Mutating a minibinder against a DUF1398 domain-containing protein

The target is a DUF1398 domain-containing protein from Streptomycetaceae, or possibly one domain of it: MDAIGQLRAALERGAAVRPQVGGFPYLAESLRQAGVTRCRMAVPANAFLYLTEHGDIVVQGEPLVTGFATAPPFDRAALVEALRADQAGRTTFPEFVRGCWDAGIAWYDVDTTARTCTYYGTAGDSYTEDYPAVTLP

The starting design is a 65-residue minibinder: DLEGYKIIEAVAYEKDGEYYAYYILLDEDGKAYVAKIELKDKEEFLKVSKKAFELLKKQEEEEEQ

This is the structural model for those sequences.
Amino acid sequence: MDAIGQLRAALERGAAVRPQVGGFPYLAESLRQAGVTRCRMAVPANAFLYLTEHGDIVVQGEPLVTGFATAPPFDRAALVEALRADQAGRTTFPEFVRGCWDAGIAWYDVDTTARTCTYYGTAGDSYTEDYPAVTLP
Amino acid sequence: DLEGYKIIEAVAYEKDGEYYAYYILLDEDGKAYVAKIELKDKEEFLKVSKKAFELLKKQEEEEEQ
């Protein structure tokens, strides 16, 4: 199976098994089992860059920002509020991406081995959270 | 074409046969901007996409040190 097919299957599996609350760890574990070691979500572009054992893959969403705009400053408290709302199932992914951008997040990286998400601002600020190990059904 | 800015992140994407880049840019004062730039052709798209993954891999290497 090629890298794109494996990634697509992992994304479909993650979506199918994730609970509404606390669902991200299930998606991340589905990706890890499919050979994804790390991915980056580029917030204004709404695009994922996957580093997989089978190749590098970009998955595009609908861009959040069009044209030329100033980047918001890093706001850790606003970021944490957005994270907790999404972890509680209170936001859709597009709402979460907007919340990240409004909190000054330019991109975030998921390390599927360490089980960490690191959120980066544009001026060297960052914030890292662990997510729990889960067992896929 | 981005004279006066430092590129700190790049992402390439394609829609309907057109190519675009999203850049995160720093000016000389360290103020940051996002820019969506139309790319000339597929060759430019591949160049930006390669840069995007180089930046991601560089970040990973720094974390391992």

None of these binders has been made or tested, and all structures and binding effects are predictions.

The binder meets the target with three strands and a helix. On strand 3, A32, V34 and K36 form backbone hydrogen bonds with target loop residues A71, A69 and G67. On strand 2, Y22 and I24 cover target P44, A45, P63, V65 and A106, while strand 1 reaches target W107, Q60 and E62. The helix sets F53 against target L49, L51 and D56 through V58, and its far end lies by target R38, R40 and Y120. Each mutant is built on and compared with the reference, the best design so far, beginning with this one.

The predicted effect of A32H on binding is detrimental. Binder A32 pairs its backbone with target A71 and rests against target T122, whereas the mutant has no reliable pose. Histidine may be too large for this spot, and A32 stays.

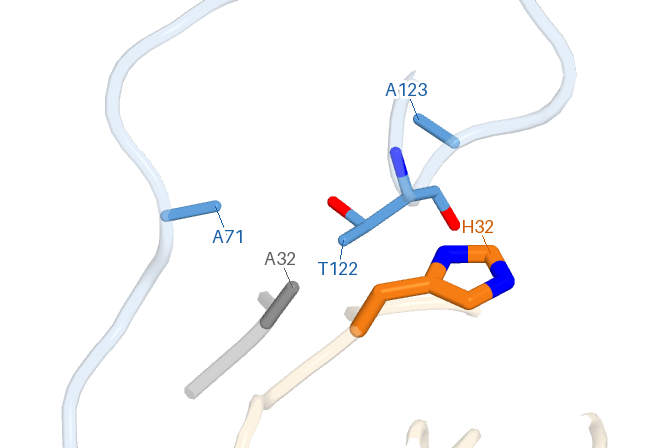
A32H beside target A71, T122 and A123, with the old side chain gray, the new one orange and target residues blue. Dashes in these pictures mark polar contacts in a single prediction; a bond that most other predictions lack is treated as absent in the text.

The Q59H and E60L substitutions together enhance predicted affinity. On the helix, position 59 trades packing on target Y120 for a hydrogen bond to target R40, and L60 lies against target R38 as the glutamate did. The new bond may help, but the two mutations cannot be credited separately. This mutant becomes the reference.

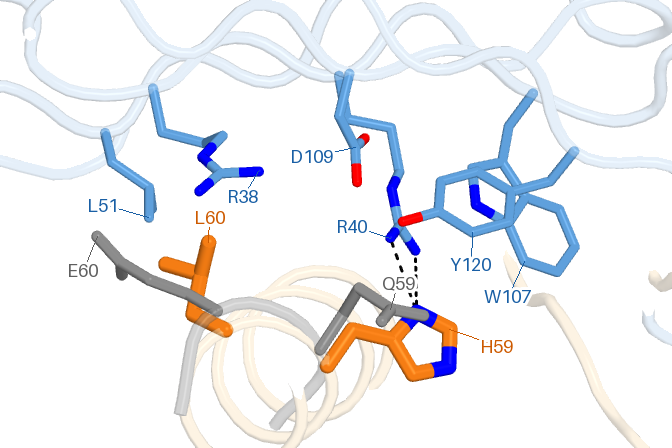
Q59H and E60L near target R38, R40 and Y120.

The computed binding change for F53L is a large decrease. The helix loses the ring that spans target L49, L51, D56, I57 and V58, and no dependable pose emerges. Leucine probably covers too little of this largely hydrophobic patch, and F53 is kept.

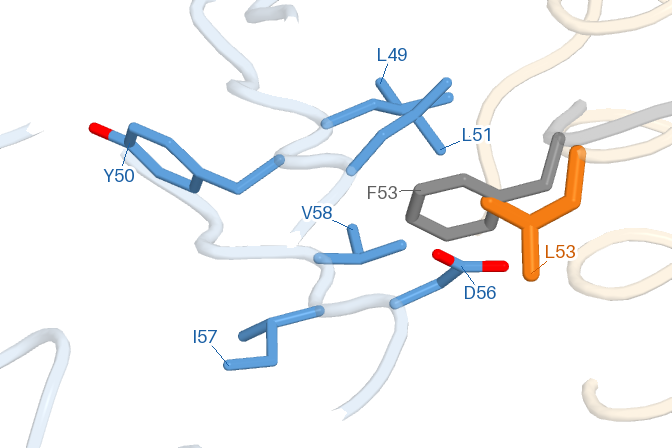
F53L among target L49, L51, D56, I57 and V58.

I24V with L25A in the binder greatly weakens modelled binding. On strand 2 of the reference, I24 contacts target A106 and W107, while L25 only grazes target F68. The mutant cannot be placed with confidence and is dropped. Shortening both side chains could cost interface packing or destabilize the binder itself.

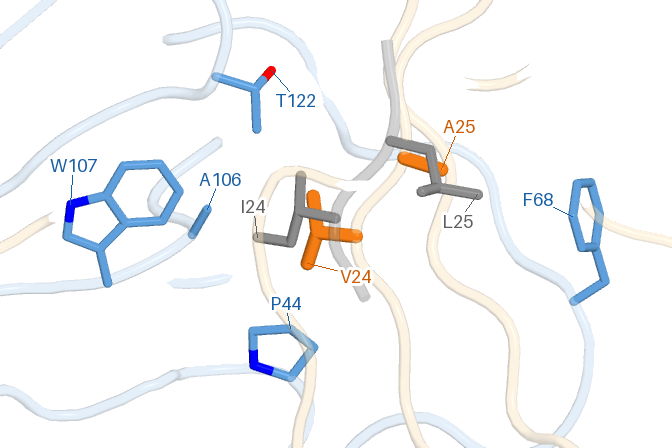
I24V and L25A near target F68, A106 and W107.

Here E14K is examined, and predicted binding is diminished by it. This strand 1 position keeps its backbone hydrogen bond to target Q60, although binder K36 stops packing on target G67. The local contacts do not explain the cost of reversing the charge. E14 stays.

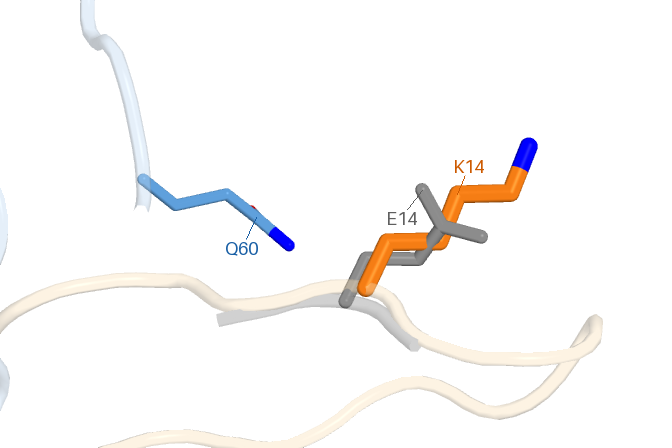
E14K next to target Q60.

For K57L, the computed binding outlook is negative. On the helix, K57 lies along target L51 and forms a salt bridge with target D56. Leucine cannot pair with that acid and hardly reaches target L51, so the lysine, which is retained, seems to contribute both charge and length.

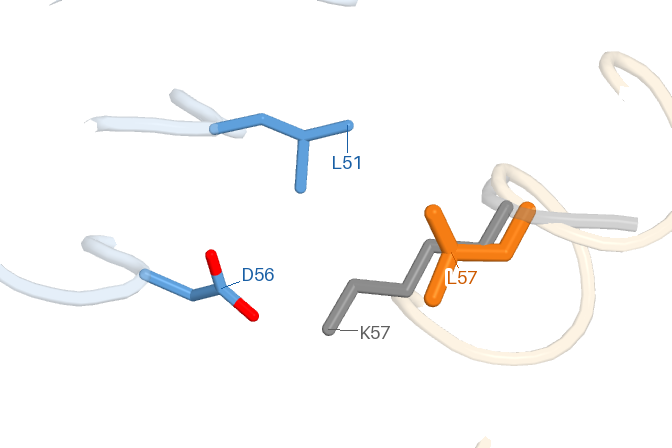
K57L with target L51 and D56.

The predicted effect of K36D on binding is favorable. On strand 3, lysine packs on target G67 and bonds to it backbone to backbone. Aspartate instead contacts target T66 and hydrogen-bonds to the backbone of target G67, while binder Y22 gains packing on target P44 and V65. A short hydrogen-bond acceptor appears to suit this loop, and the mutant is the new reference.

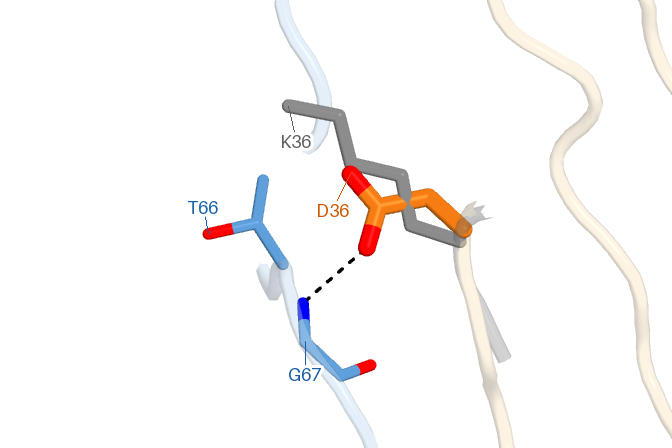
K36D at target T66 and G67.

The S49D substitution reduces predicted affinity. Serine and aspartate at this helix position both only brush target V58, so direct contacts say little. A charge may be unwelcome beside a hydrophobic patch, and the serine is kept.

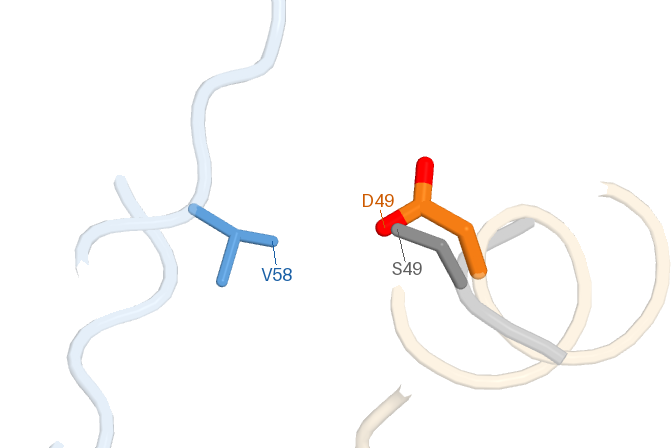
S49D near target V58.

The computed binding change for I8T with A35L is a decrease. On strand 1, threonine gives up most of the isoleucine's contact with target W107, while position 35 on strand 3 meets target F68 with either side chain. Binder Y22 and I24 also lose target P63 and P44, respectively. Either mutation could be responsible, and neither is kept.

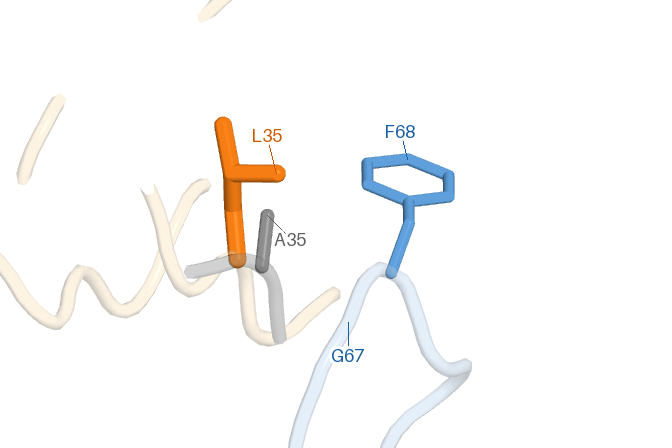
A35L beside target G67 and F68.

F53L in the binder, repeated on the current reference, again greatly weakens modelled binding. This time there is a pose, in which leucine keeps target L49, D56 and V58 but misses target L51 and I57. That supports the idea that the patch needs the reach of the ring, which stays.

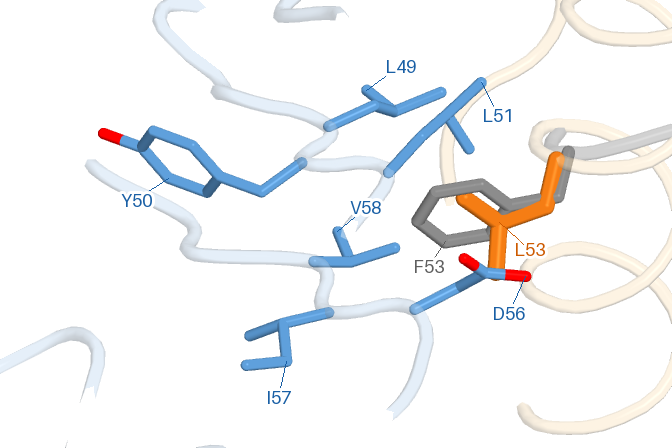
F53L facing target L49, L51, D56, I57 and V58.

Here L56F is examined, and predicted binding is enhanced by it. On the helix, phenylalanine keeps the leucine's contacts with target R40, L49 and L51 and adds target R38, C39 and D109. The broader ring plausibly fills space along the nonpolar stems of the arginines. The salt bridge to target R38 also passes from binder E63 to E64. This mutant takes over as the reference.

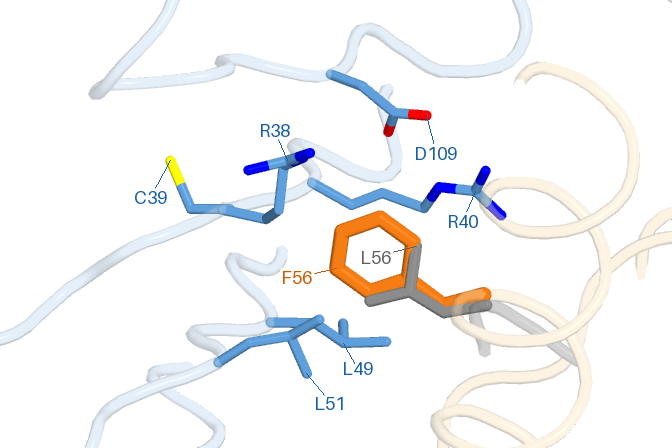
L56F among target R38, C39, R40, L49, L51 and D109.

For D36H, the computed binding outlook is strongly negative. Histidine packs on target T66 and G67 and restores backbone pairing with the latter, but the aspartate's hydrogen bond is gone, and binder V34 loses packing on target V65 and A69. The ring may disturb how strand 3 sits. D36 remains.

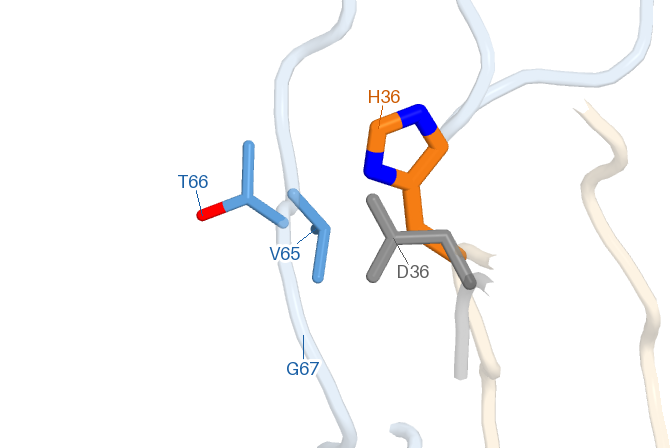
D36H by target V65, T66 and G67.

The predicted effect of A52L on binding is severely detrimental. Binder A52, on the helix, has only marginal contact with target L49, and the leucine mutant gives no trustworthy pose. There may be little spare room despite the light contact, and alanine stays.

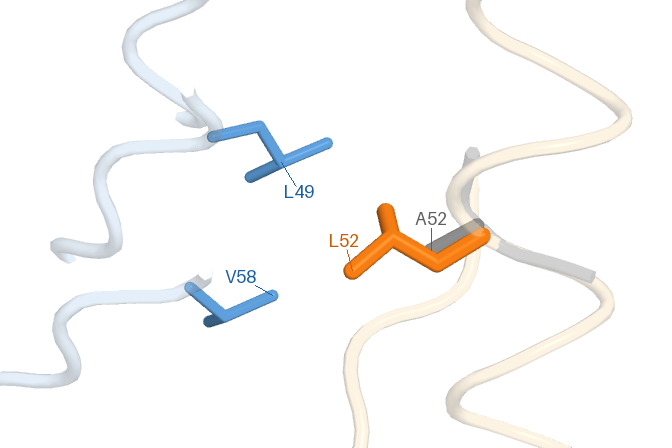
A52L near target L49 and V58.

The F53W and E63F substitutions together sharply reduce predicted affinity. Tryptophan keeps all the phenylalanine's partners and adds target Y50. Farther along the helix, position 63 loses its hydrogen bond and packing with target Y120 and finds no lasting replacement. That loss or strain from the larger ring could be the cause, and both mutations are discarded.

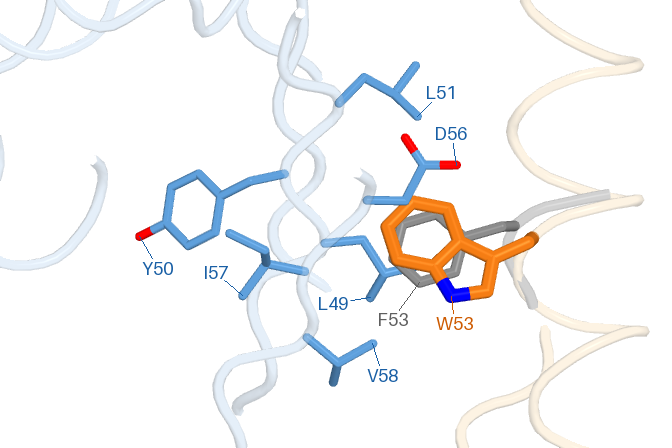
F53W against target L49, Y50, L51, D56, I57 and V58.

The computed binding change for Y33R is a large decrease. On strand 3, tyrosine lies across target F68, A69 and T70, of which arginine keeps only F68. Binder D36 also loses its hold on target T66 and G67. The flat ring probably helps seat the strand along the loop, and it is retained.

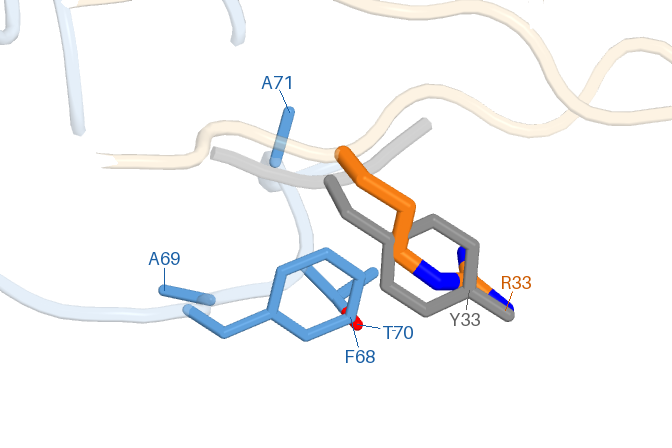
Y33R along target F68, A69, T70 and A71.

E64L in the binder greatly weakens modelled binding. The glutamate at the end of the helix forms a salt bridge with target R38, whereas leucine makes no persistent contact. Replacing an acid with an unpartnered hydrophobic group near target arginines may be the problem. E64 stays.

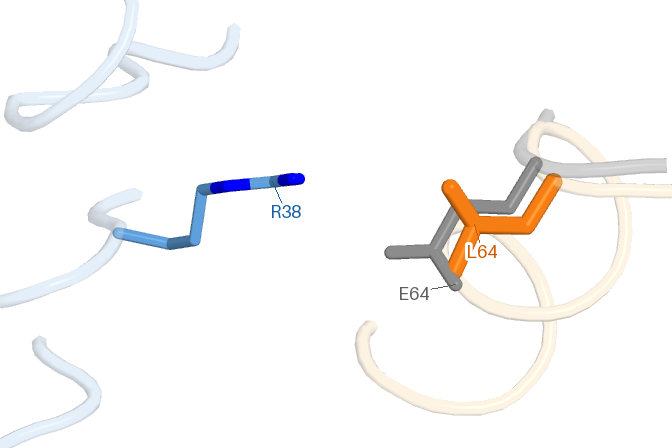
E64L near target R38.

Here Y22F and F53Q are examined together, and predicted binding is greatly diminished. On strand 2, F22 keeps the tyrosine's packing but lacks the hydroxyl that bonds to the backbone of target V65. On the helix, polar Q53 disengages from the hydrophobic patch. The F53L results make position 53 the likelier cause, though neither mutation is isolated. The reference is unchanged.

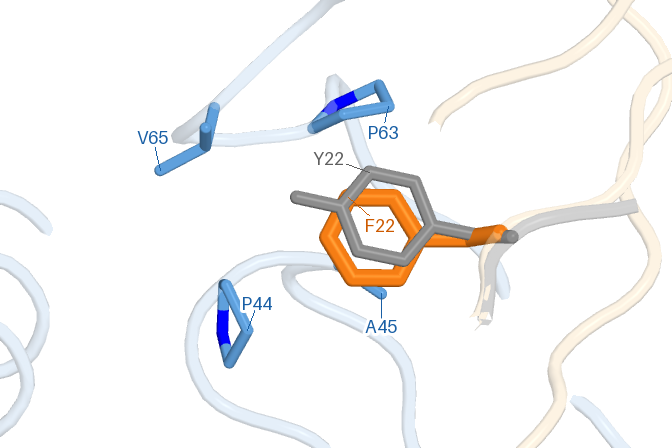
Y22F among target P44, A45, P63 and V65.

For Y33D with L60W, the computed binding outlook is strongly negative. The reference has Y33 on target F68 through T70 and L60 on target R38, while the mutant's placement is too uncertain to interpret. A penalty for losing the tyrosine would agree with Y33R, but the bulky tryptophan may also contribute. Neither is kept.

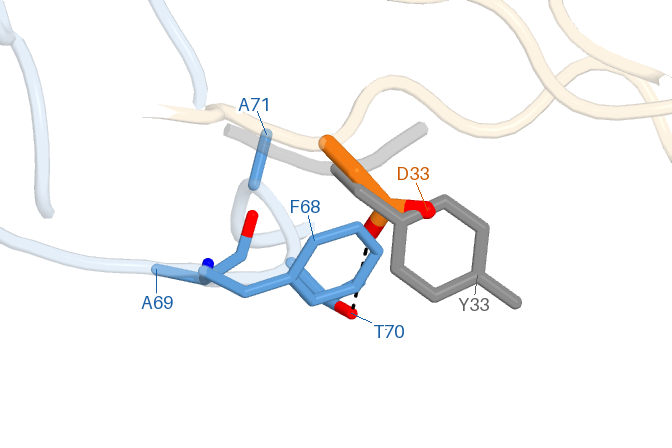
Y33D along target F68, A69, T70 and A71.

The predicted effect of E9L with H59D on binding is favorable. On strand 1, leucine meets target A42 and W107 as glutamate did, presumably a better match for these nonpolar partners. Position 59 gives up packing on target W107 and Y120, and its hydrogen bond to target R40 becomes a salt bridge. The two contributions cannot be separated. Binder E64 loses its salt bridge to target R38, so that bridge alone may not explain the E64L result. Both mutations are carried forward.

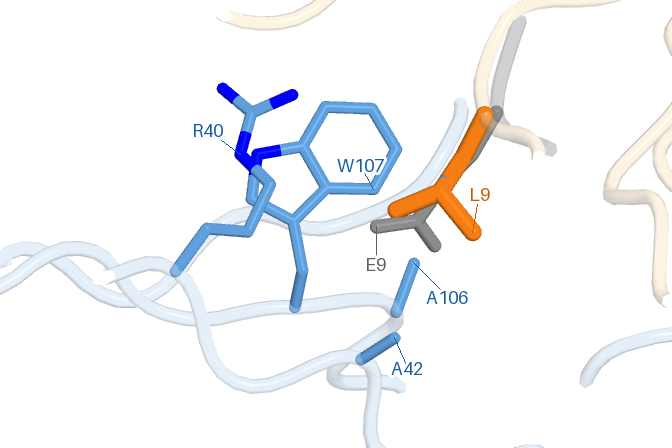
E9L near target R40, A42, A106 and W107.

This last mutant is the best overall, and it is predicted to bind far better than the start, with a confidently modelled interface. Relative to the start, it carries E9L, K36D, L56F, Q59D and E60L: DLEGYKIILAVAYEKDGEYYAYYILLDEDGKAYVADIELKDKEEFLKVSKKAFELFKKDLEEEEQ

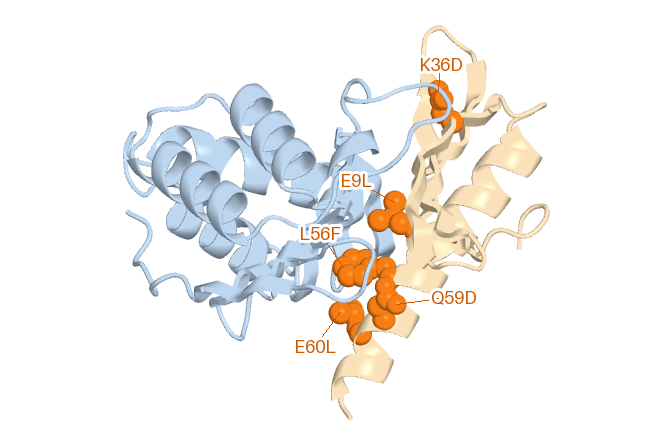
The final complex, with the target pale blue, the binder pale orange and side chains that differ from the start as orange spheres.

On the binder helix, the predictions favor phenylalanines at 53 and 56 over the patch around target L49 and L51, with K57 paired to target D56. They also favor an acidic helix end near target R38 and R40, where E64 is supported on its own, and D59 and E63 only through double mutants. Along the target loop from T66 to A71, they favor a binder strand with small A32, aromatic Y33 and short, acidic D36. Binder Y22 and the nonpolar I8, L9, I24 and L60 complete the preferred surface, though none is varied alone.

The predictions argue against a smaller or polar side chain at binder position 53, added bulk at 32 or 52, histidine at 36, a charge at 33 or 49, lysine at 14, and leucine in place of K57 or E64.